A phenylalanine on a strand of the target, a bulb-type lectin domain-containing protein from Collybiopsis luxurians FD-317 M1, lay at the heart of the site covered by a helical minibinder of 63 residues. All structures here were modelled, and the outcomes drawn from them were predictions rather than measurements.

Target sequence: MASSRTVNVSPSLSPPLVTSSSLATEGYSGLSMARTRPQTSTPTCTFTSKPTMSYVHPYGSTLPEDGVIGRGYGLISDSKRVTFVVTTSGDLQLIGDGRILWSVNGKNASFVKMQTDGNCCGYTPDGVAMWATQTNGNNHPYNLVCQNDGNLVVYEKGGVPVWASQTGGEIHD

Starting binder: MSEREKLRIILEKRIRTLRSAMKAMERFLEKYRNDGELYRIMLANYLEPKGGFEGNERALKAL

Folding the sequences together gives this model.
């Protein structure tokens, strides 16, 4: 299978956070990708008055084109065991069964947008990109999907995966 | 392309991005307006990018 090298930075100086170029499988079975553990650092969440479970999930598992999640918002997998959130302290976190599977920390994230240009980006409050999947393309529609298996995936038209957190299989059923 | 024109393009893109995000957040504020605790959290987090939007607008007008 040809490697996907479309993961370069697009909007501004946001470092590419691609850890692997493994091409994910298609459809529902595209859940298991090359396994990497991008982050195991301590999730020092501000749980003082609110557990992490209080985040709102207005899109369920899937952020569609033009969709935005902000601080205090998230995606939640159909099983409810995996969440992708923008934390109130400005981090991006993918959490499964109470542990962090993948994260982007210390970059003052305010929101994540699944853009109509095919890129999925995180932005600061000033609109400066601080994270991107670099999935720009014309094979619409693009969707960011928080999956039961612990993977966070951008799919293009036809359910073809073009980016993943590579945490598929971390959450077993 | 001049440096002023490059900066104008950057600011206009930030403004469009922030406006789109604010519109989405405004829908959620309306949806949850009667959930006092969640509403306050959502409002606080909305006001940050709103401030950024206004700052970018001022910078654009100064070009």
């Amino acid at each position: 299978m040809a490697s996907s090298r479309t993961v370069n930075v697009s909007p501004s100086l946001s470092p590419p956070l691609v850890t692997s170029s493994s091409l994910a499988t298609e459809g529902y079975s595209g859940l298991s990708m090359a396994r990497t553990r991008p982050q195991t650092s301590t999730p020092t969440c501000t749980f003082t008055s609110k557990p992490t479970m209080s985040y709102v999930h207005p899109y369920g598992s899937t952020l569609p084109e033009d969709g935005v999640i902000g601080r205090g918002y998230g995606l939640i997998s159909d099983s409810k065991r995996v969440t992708f959130v923008v934390t109130t302290s400005g981090d991006l976190q993918l959490i499964g069964d109470g542990r962090i599977l993948w994260s982007v920390n210390g970059k003052n994230a305010s929101f994540v947008k699944m853009q109509t240009d095919g890129n999925c980006c995180g932005y600061t409050p000033d609109g400066v990109a601080m994270w991107a999947t670099q999935t720009n393309g014309n094979n619409h529609p693009y969707n960011l999907v928080c999956q039961n298996d612990g993977n966070l995936v951008v799919y293009e038209k036809g359910g073809v995966p073009v980016w993943a957190s590579q945490t598929g299989g971390e959450i077993h059923d | 392309m001049s440096e002023r024109e490059k900066l104008r393009i950057i600011l206009e893109k930030r403004i469009r991005t922030l406006r789109s995000a604010m519109k989405a957040m405004e829908r959620f504020l309306e949806k949850y307006r009667n959930d006092g605790e969640l509403y306050r959290i959502m409002l606080a987090n909305y006001l940050e990018p709103k401030g950024g939007f206004e700052g970018n607008e001022r910078a654009l007008k100064a070009l």

That phenylalanine, F111, met T17, L18, A21 and M25 of the binder's first helix. Further along, binder F28 lay against target P58, Y59 and Y73, while E48 in the second helix formed a salt bridge with target R71. Each binder mutant was compared with the parent sequence, meaning the best design up to that point.

## Mutant 1: R14F, T17L, P49Y

Together, R14F, T17L and P49Y were predicted to be strongly deleterious. In the first helix, R14 had rested on target G127 and T17 on target F111 and Y123, while P49 in the second helix had grazed target S110 and P125. The mutant could not be placed reliably. Crowding by the new side chains was plausible, but no single swap could be blamed.

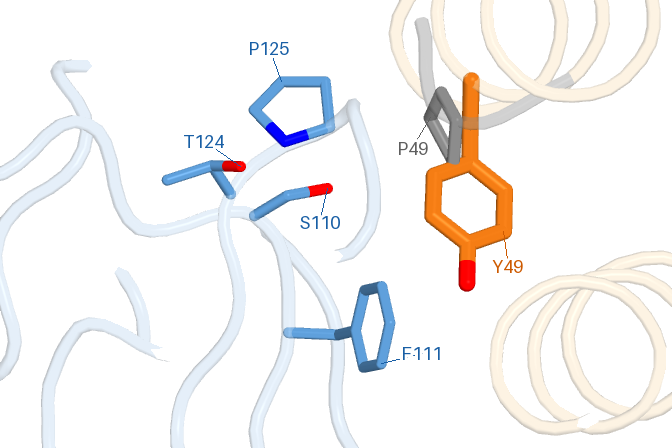
P49Y laid onto the parent's pose, with the old side chain in gray, the new one in orange and target S110, F111, T124 and P125 in blue. Each close-up shows one of several predicted models, with close polar atoms joined by dashes; only those that persist from model to model count as bonds in the text.

## Mutant 2: R14K, A21L, E48A

The mutant carrying R14K, A21L and E48A was predicted to bind far worse, and it yielded no dependable complex. Binder A21 had sat directly against target F111, where leucine may have lacked room. The other swaps altered the residue beside target G127 and removed the acidic partner of target R71, so the cause remained unresolved.

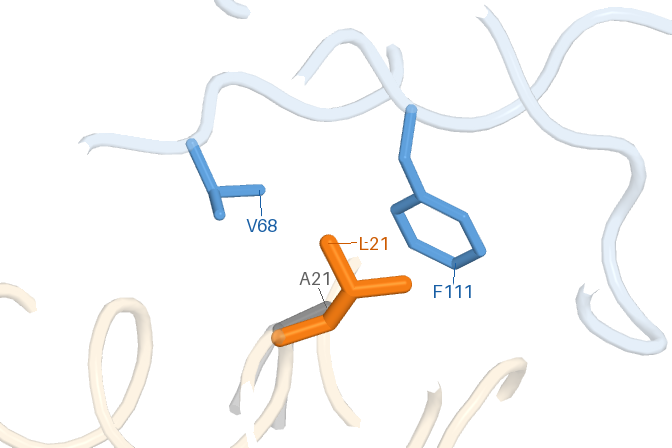
A21L beside target V68 and F111.

## Mutant 3: L18W

On its own, L18W was heavily disfavored by the calculation. The leucine had fitted between target F111 and the loop residues D126 and G127, whereas the tryptophan version had no trustworthy binding mode. The rigid indole was probably too large for this space.

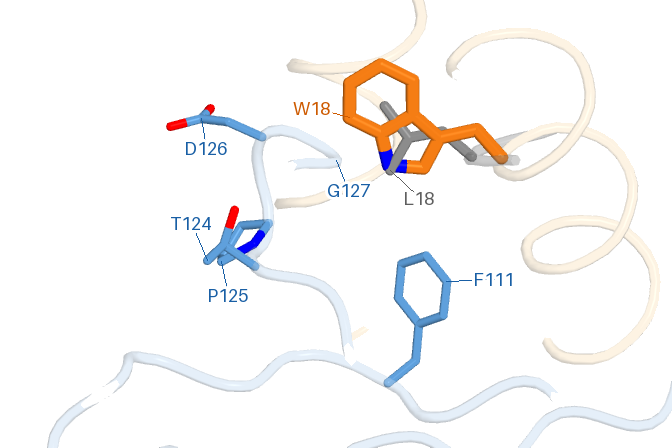
L18W with target F111 and the loop from T124 to G127.

## Mutant 4: K13L, F28Y, N45A

With K13L, F28Y and N45A, the design was much less likely to bind, by the model. Binder K13 had made no lasting contact, but F28 had occupied the patch of target P58, Y59 and Y73, and N45 had hydrogen-bonded to the backbone of target R71. No reliable pose emerged. An added hydroxyl in the patch, the missing amide, or both could have been responsible.

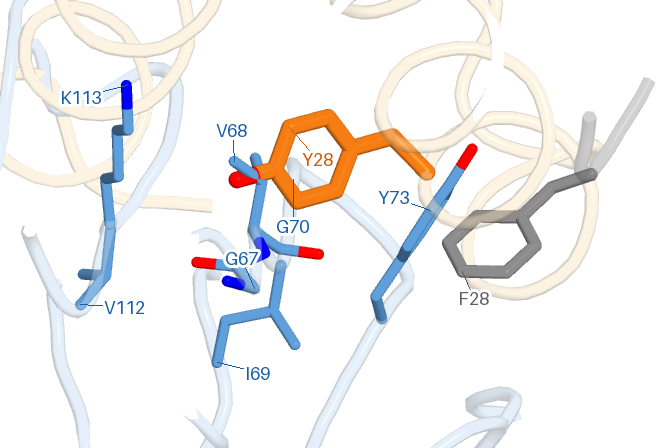
F28Y laid onto the parent's pose, near target V68, G70, Y73 and K113.

## Mutant 5: R19K, K31A, L38A

The combination of R19K, K31A and L38A was predicted to be beneficial, and it became the parent sequence. Positions 19 and 31 in the first helix had no steady contact before or after. In the second helix, L38 had leaned on target V56, which alanine only brushed, and elsewhere R14 moved from target G127 to V128. These contacts did not explain the gain.

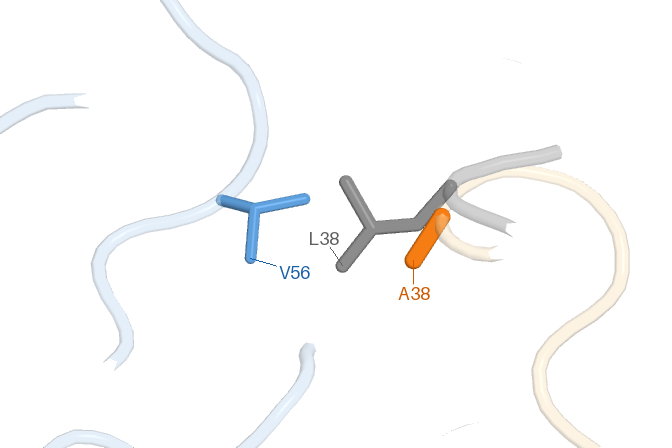
L38A beside target V56, with the old binder laid onto the new pose.

## Mutant 6: F28K, N45Y

Pairing F28K with N45Y was predicted to be severely deleterious, and the binder's position became uncertain. Lysine put a flexible, charged chain in place of the ring that had met target P58, Y59 and Y73. Tyrosine replaced a compact amide bonded to the backbone of target R71. Either mismatch might have been enough.

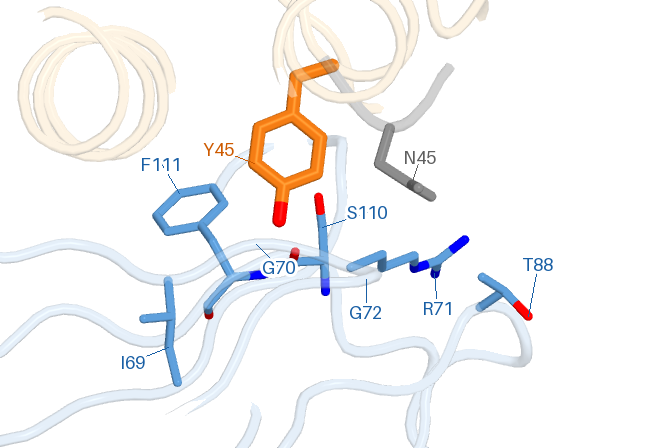
N45Y laid onto the parent's pose, among target G70, R71, T88, S110 and F111.

## Mutant 7: I10E, A24V

The calculation favored I10E with A24V, and both swaps were carried forward. Position 10 had no regular partner on the target in either form. Valine at 24 kept alanine's contact with target V68 and may have filled that hydrophobic space more fully, although glutamate may also have suited a position away from the interface. Their contributions were not separated.

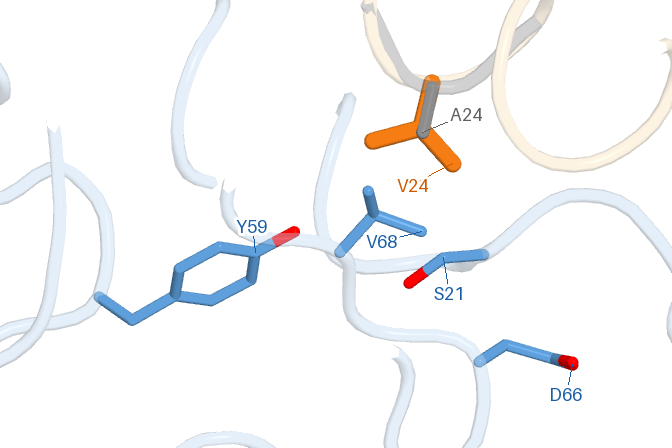
A24V near target Y59, D66 and V68, with the old binder laid onto the new pose.

## Mutant 8: K13F, R33V

K13F and R33V were predicted to be neutral as a pair, and neither was kept. The new phenylalanine reached target Y123, which lysine had not engaged, and the binder shifted on the site. Loop position 33 stayed out of steady contact. An extra aromatic contact thus brought no net advantage.

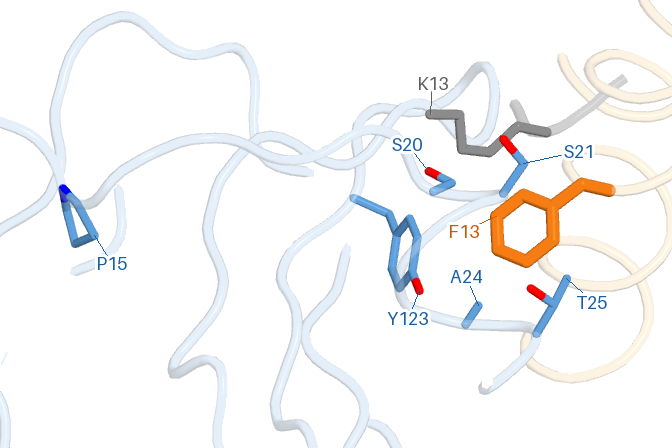
K13F with target Y123, P15, S20 and S21.

## Mutant 9: S20V, V24M, F28Y

Introducing S20V, V24M and F28Y gave a design predicted to bind far worse. Valine could not keep serine's hydrogen bond to target K113. Methionine at 24 extended to target D66 as well as V68. Tyrosine at 28 formed hydrogen bonds to target Y59 and the V68 backbone but left P58, and binder A21 lost target V68. The new polar contacts apparently failed to offset the disturbed packing and the lost serine bond.

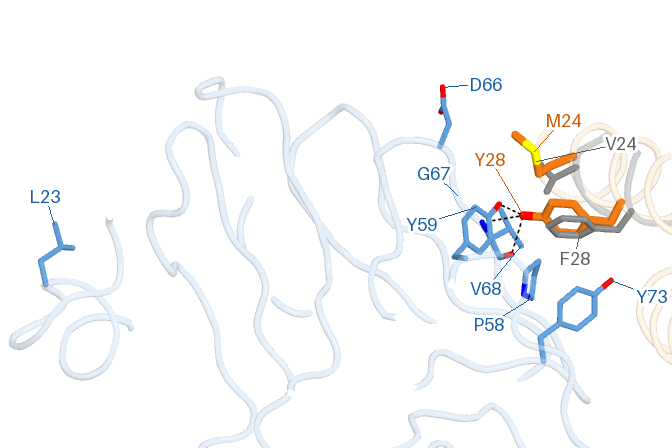
F28Y and V24M among target P58, Y59, D66, V68 and Y73.

## Mutant 10: R33K

The single swap R33K left predicted binding essentially unchanged, so the parent sequence stood. Neither side chain at this loop position made sustained contact with the target, and the positive charge was conserved.

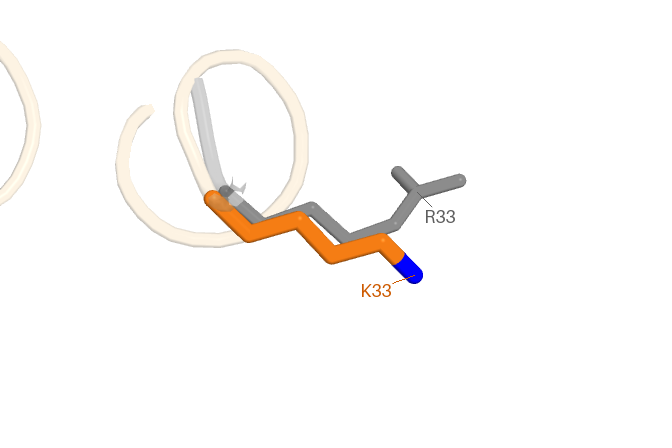
R33K, with no target residue near enough to be drawn.

## Mutant 11: V24S, D35S, P49A

The set V24S, D35S and P49A was neither favored nor disfavored, and it was not adopted. Serine at 24 stayed against target V68 and added hydrogen bonds to target K113 and the D66 backbone. Alanine at 49 gave up proline's faint contacts, and loop position 35 remained unengaged.

As the binder shifted, R27 formed a salt bridge with target D66, and A38 met target V56 and bonded through its backbone to target Y73. Meanwhile T17, A21 and Y32 lost their packing against target F111, V68 and V56, respectively. Gains and losses seemed to cancel.

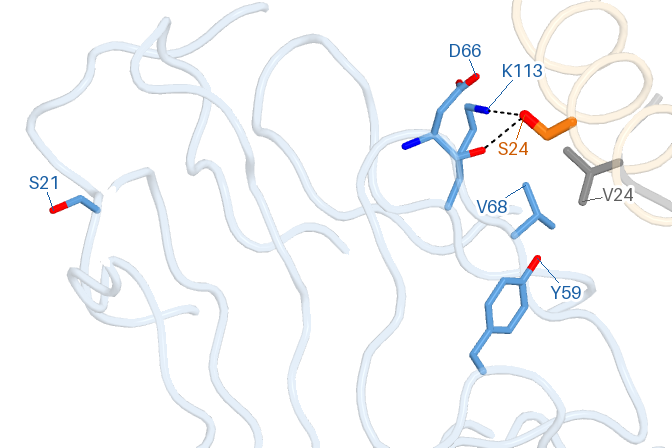
V24S with target D66, V68 and K113.

## Mutant 12: A31E, I41T

By the model, A31E with I41T was about as likely to bind as the parent sequence, which was retained. Position 31 still lacked a steady partner. In the second helix, threonine preserved isoleucine's contact with target G72 despite a change in pose, suggesting that a smaller branched residue could serve there.

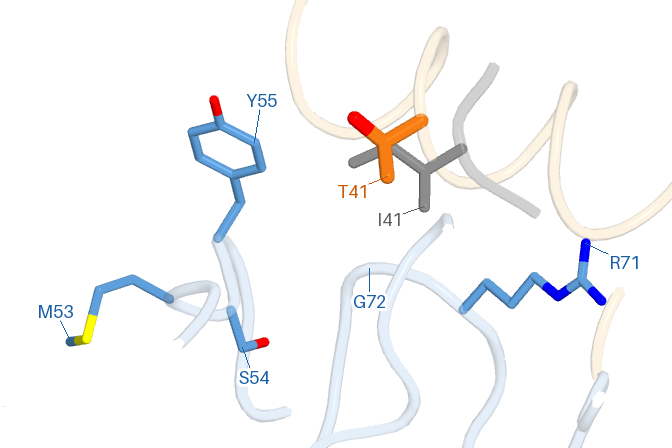
I41T near target S54, Y55, R71 and G72.

## Mutant 13: P49V

P49V alone was predicted to be beneficial and entered the parent sequence. Proline had only skimmed target S110, F111 and P125, whereas valine packed against F111. The binder resettled, bringing Y32 onto target P58 and I41 onto target R71 and T88, while A21 left target V68 and M42 left target V56. Fuller burial of the phenylalanine was a likely reason, perhaps helped by restoring a backbone NH to the second helix.

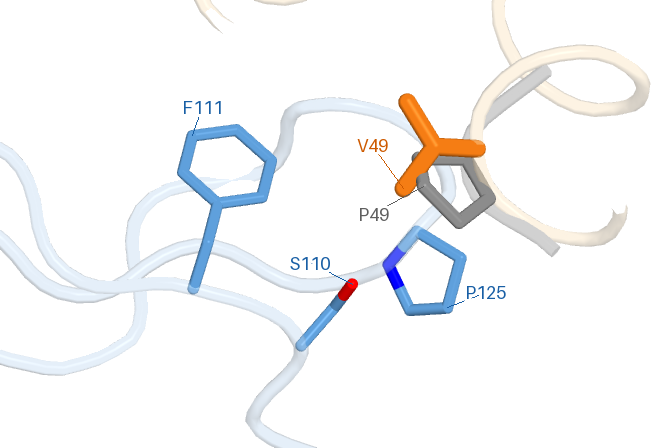
P49V beside target S110, F111 and P125, with the old binder laid onto the new pose.

## Mutant 14: T17I, V24S

The prediction for T17I with V24S was neutral, and the swaps were dropped. Isoleucine, branched like threonine, held the same contacts with target F111 and Y123, so shape may have mattered more than the hydroxyl. Serine remained against target V68, and binder N45 gained contact with target S110.

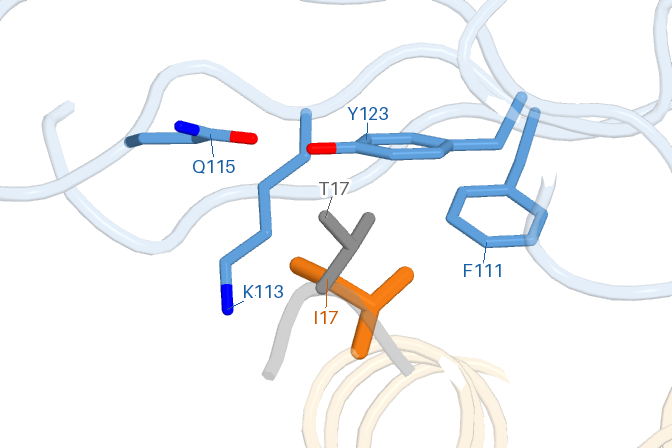
T17I with target F111, K113, Q115 and Y123.

## Mutant 15: R14A, L18F, Y32N

R14A, L18F and Y32N together were strongly disfavored. Alanine lost arginine's contacts with target G127 and V128, phenylalanine lay along target P125 to G127 without packing against F111, and asparagine scarcely reached target V56, where tyrosine had covered V56 and P58. Binder N56 also lost its hydrogen bond to the target D126 backbone, and I41 and M42 moved from target G72 to M53 and V56, respectively. Both ends of the interface changed, so the penalty could not be assigned to one swap.

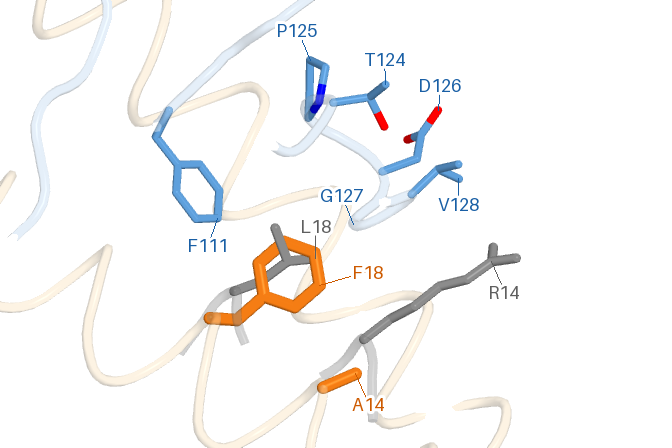
L18F and R14A with target F111 and the loop from T124 to V128.

## Mutant 16: N34A

N34A made no appreciable difference to predicted binding and was not carried forward. Neither asparagine nor alanine at this loop position engaged the target consistently, and the amide appeared dispensable.

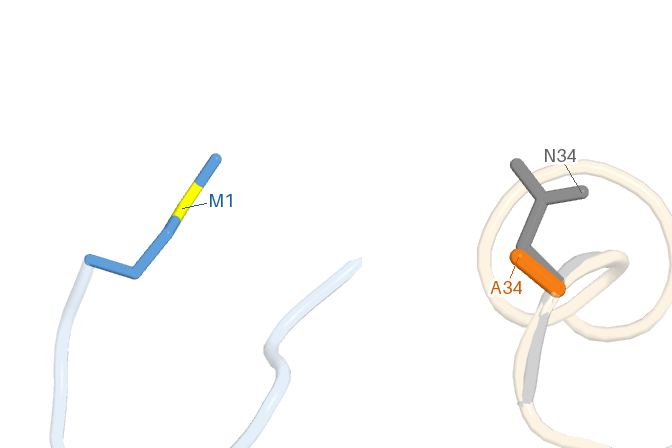
N34A with target M1.

## Mutant 17: M42L, V49P, N56L

A design bearing M42L, V49P and N56L was predicted to bind worse. Leucine at 42 kept target Y73 but exchanged G72 for V56. Proline withdrew from target F111, and leucine at 56 could not hydrogen-bond to the target D126 backbone. Binder Y32 and I41 lost some packing, although N45 regained its bond to the target R71 backbone. Reversing the earlier P49V swap probably contributed, but the other swaps may have done so too.

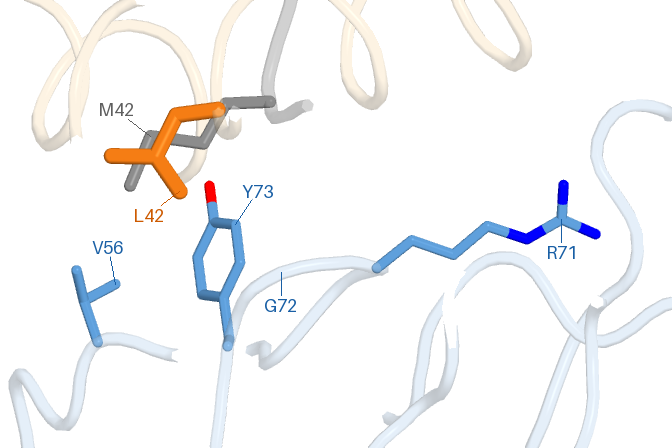
M42L among target V56, R71, G72 and Y73.

## Mutant 18: L18I, E48Q

L18I combined with E48Q was predicted to be neutral, leaving the parent sequence in place. Isoleucine retained target D126 and G127 but not F111, and glutamine stayed on target P125 without the salt bridge to R71. Neither lost contact therefore seemed essential in this setting.

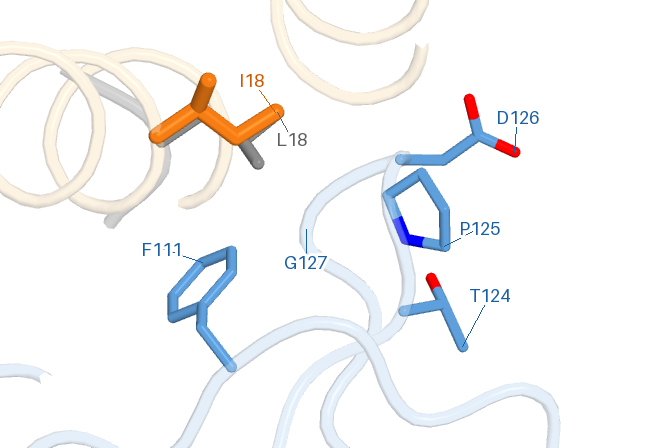
L18I beside target F111, P125, D126 and G127.

## The resulting design

The best design overall was mutant 13, which carried I10E, R19K, A24V, K31A, L38A and P49V. It was predicted to bind far better than the starting binder, and its interface was modelled with confidence.

Final binder: MSEREKLRIELEKRIRTLKSAMKVMERFLEAYRNDGEAYRIMLANYLEVKGGFEGNERALKAL

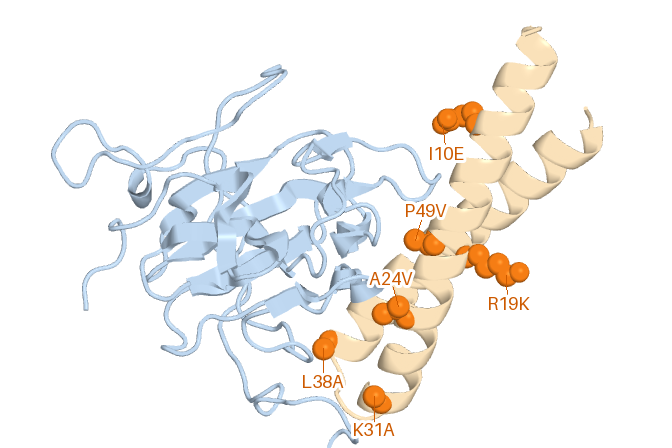
The whole final complex, with the target in pale blue, the binder in pale orange and side chains that differ from the start as orange spheres.

The predictions favored a binder that surrounded target F111 with small or medium, largely nonpolar side chains: T17, L18, A21, M25 and V49. Of these, valine at 49 was the only improvement isolated by a single swap. Isoleucine was tolerated at 17 and 18, but tryptophan at 18 was strongly disfavored, as were combinations containing F18, L21 or Y49.

Around target V56, P58, Y59 and Y73, the favored design presented F28, Y32 and M42. Every mutant that replaced F28 fared far worse, even with tyrosine, though each carried other swaps. Facing target V68, position 24 accepted a compact valine or serine, while methionine appeared only in a disfavored combination.

The calculations also supported keeping the short hydrogen-bonding residues S20, N45 and N56, which in the final complex met target K113, S110 and the D126 backbone, although none was tested alone. The E48 salt bridge, a large side chain at 38 and the identities of loop positions 33 to 35 seemed less important. Overall, the predictions favored close aliphatic packing around target F111, a phenylalanine in the neighboring aromatic patch and intact flanking hydrogen bonds, and they argued against forcing bulky rings into the center of the site.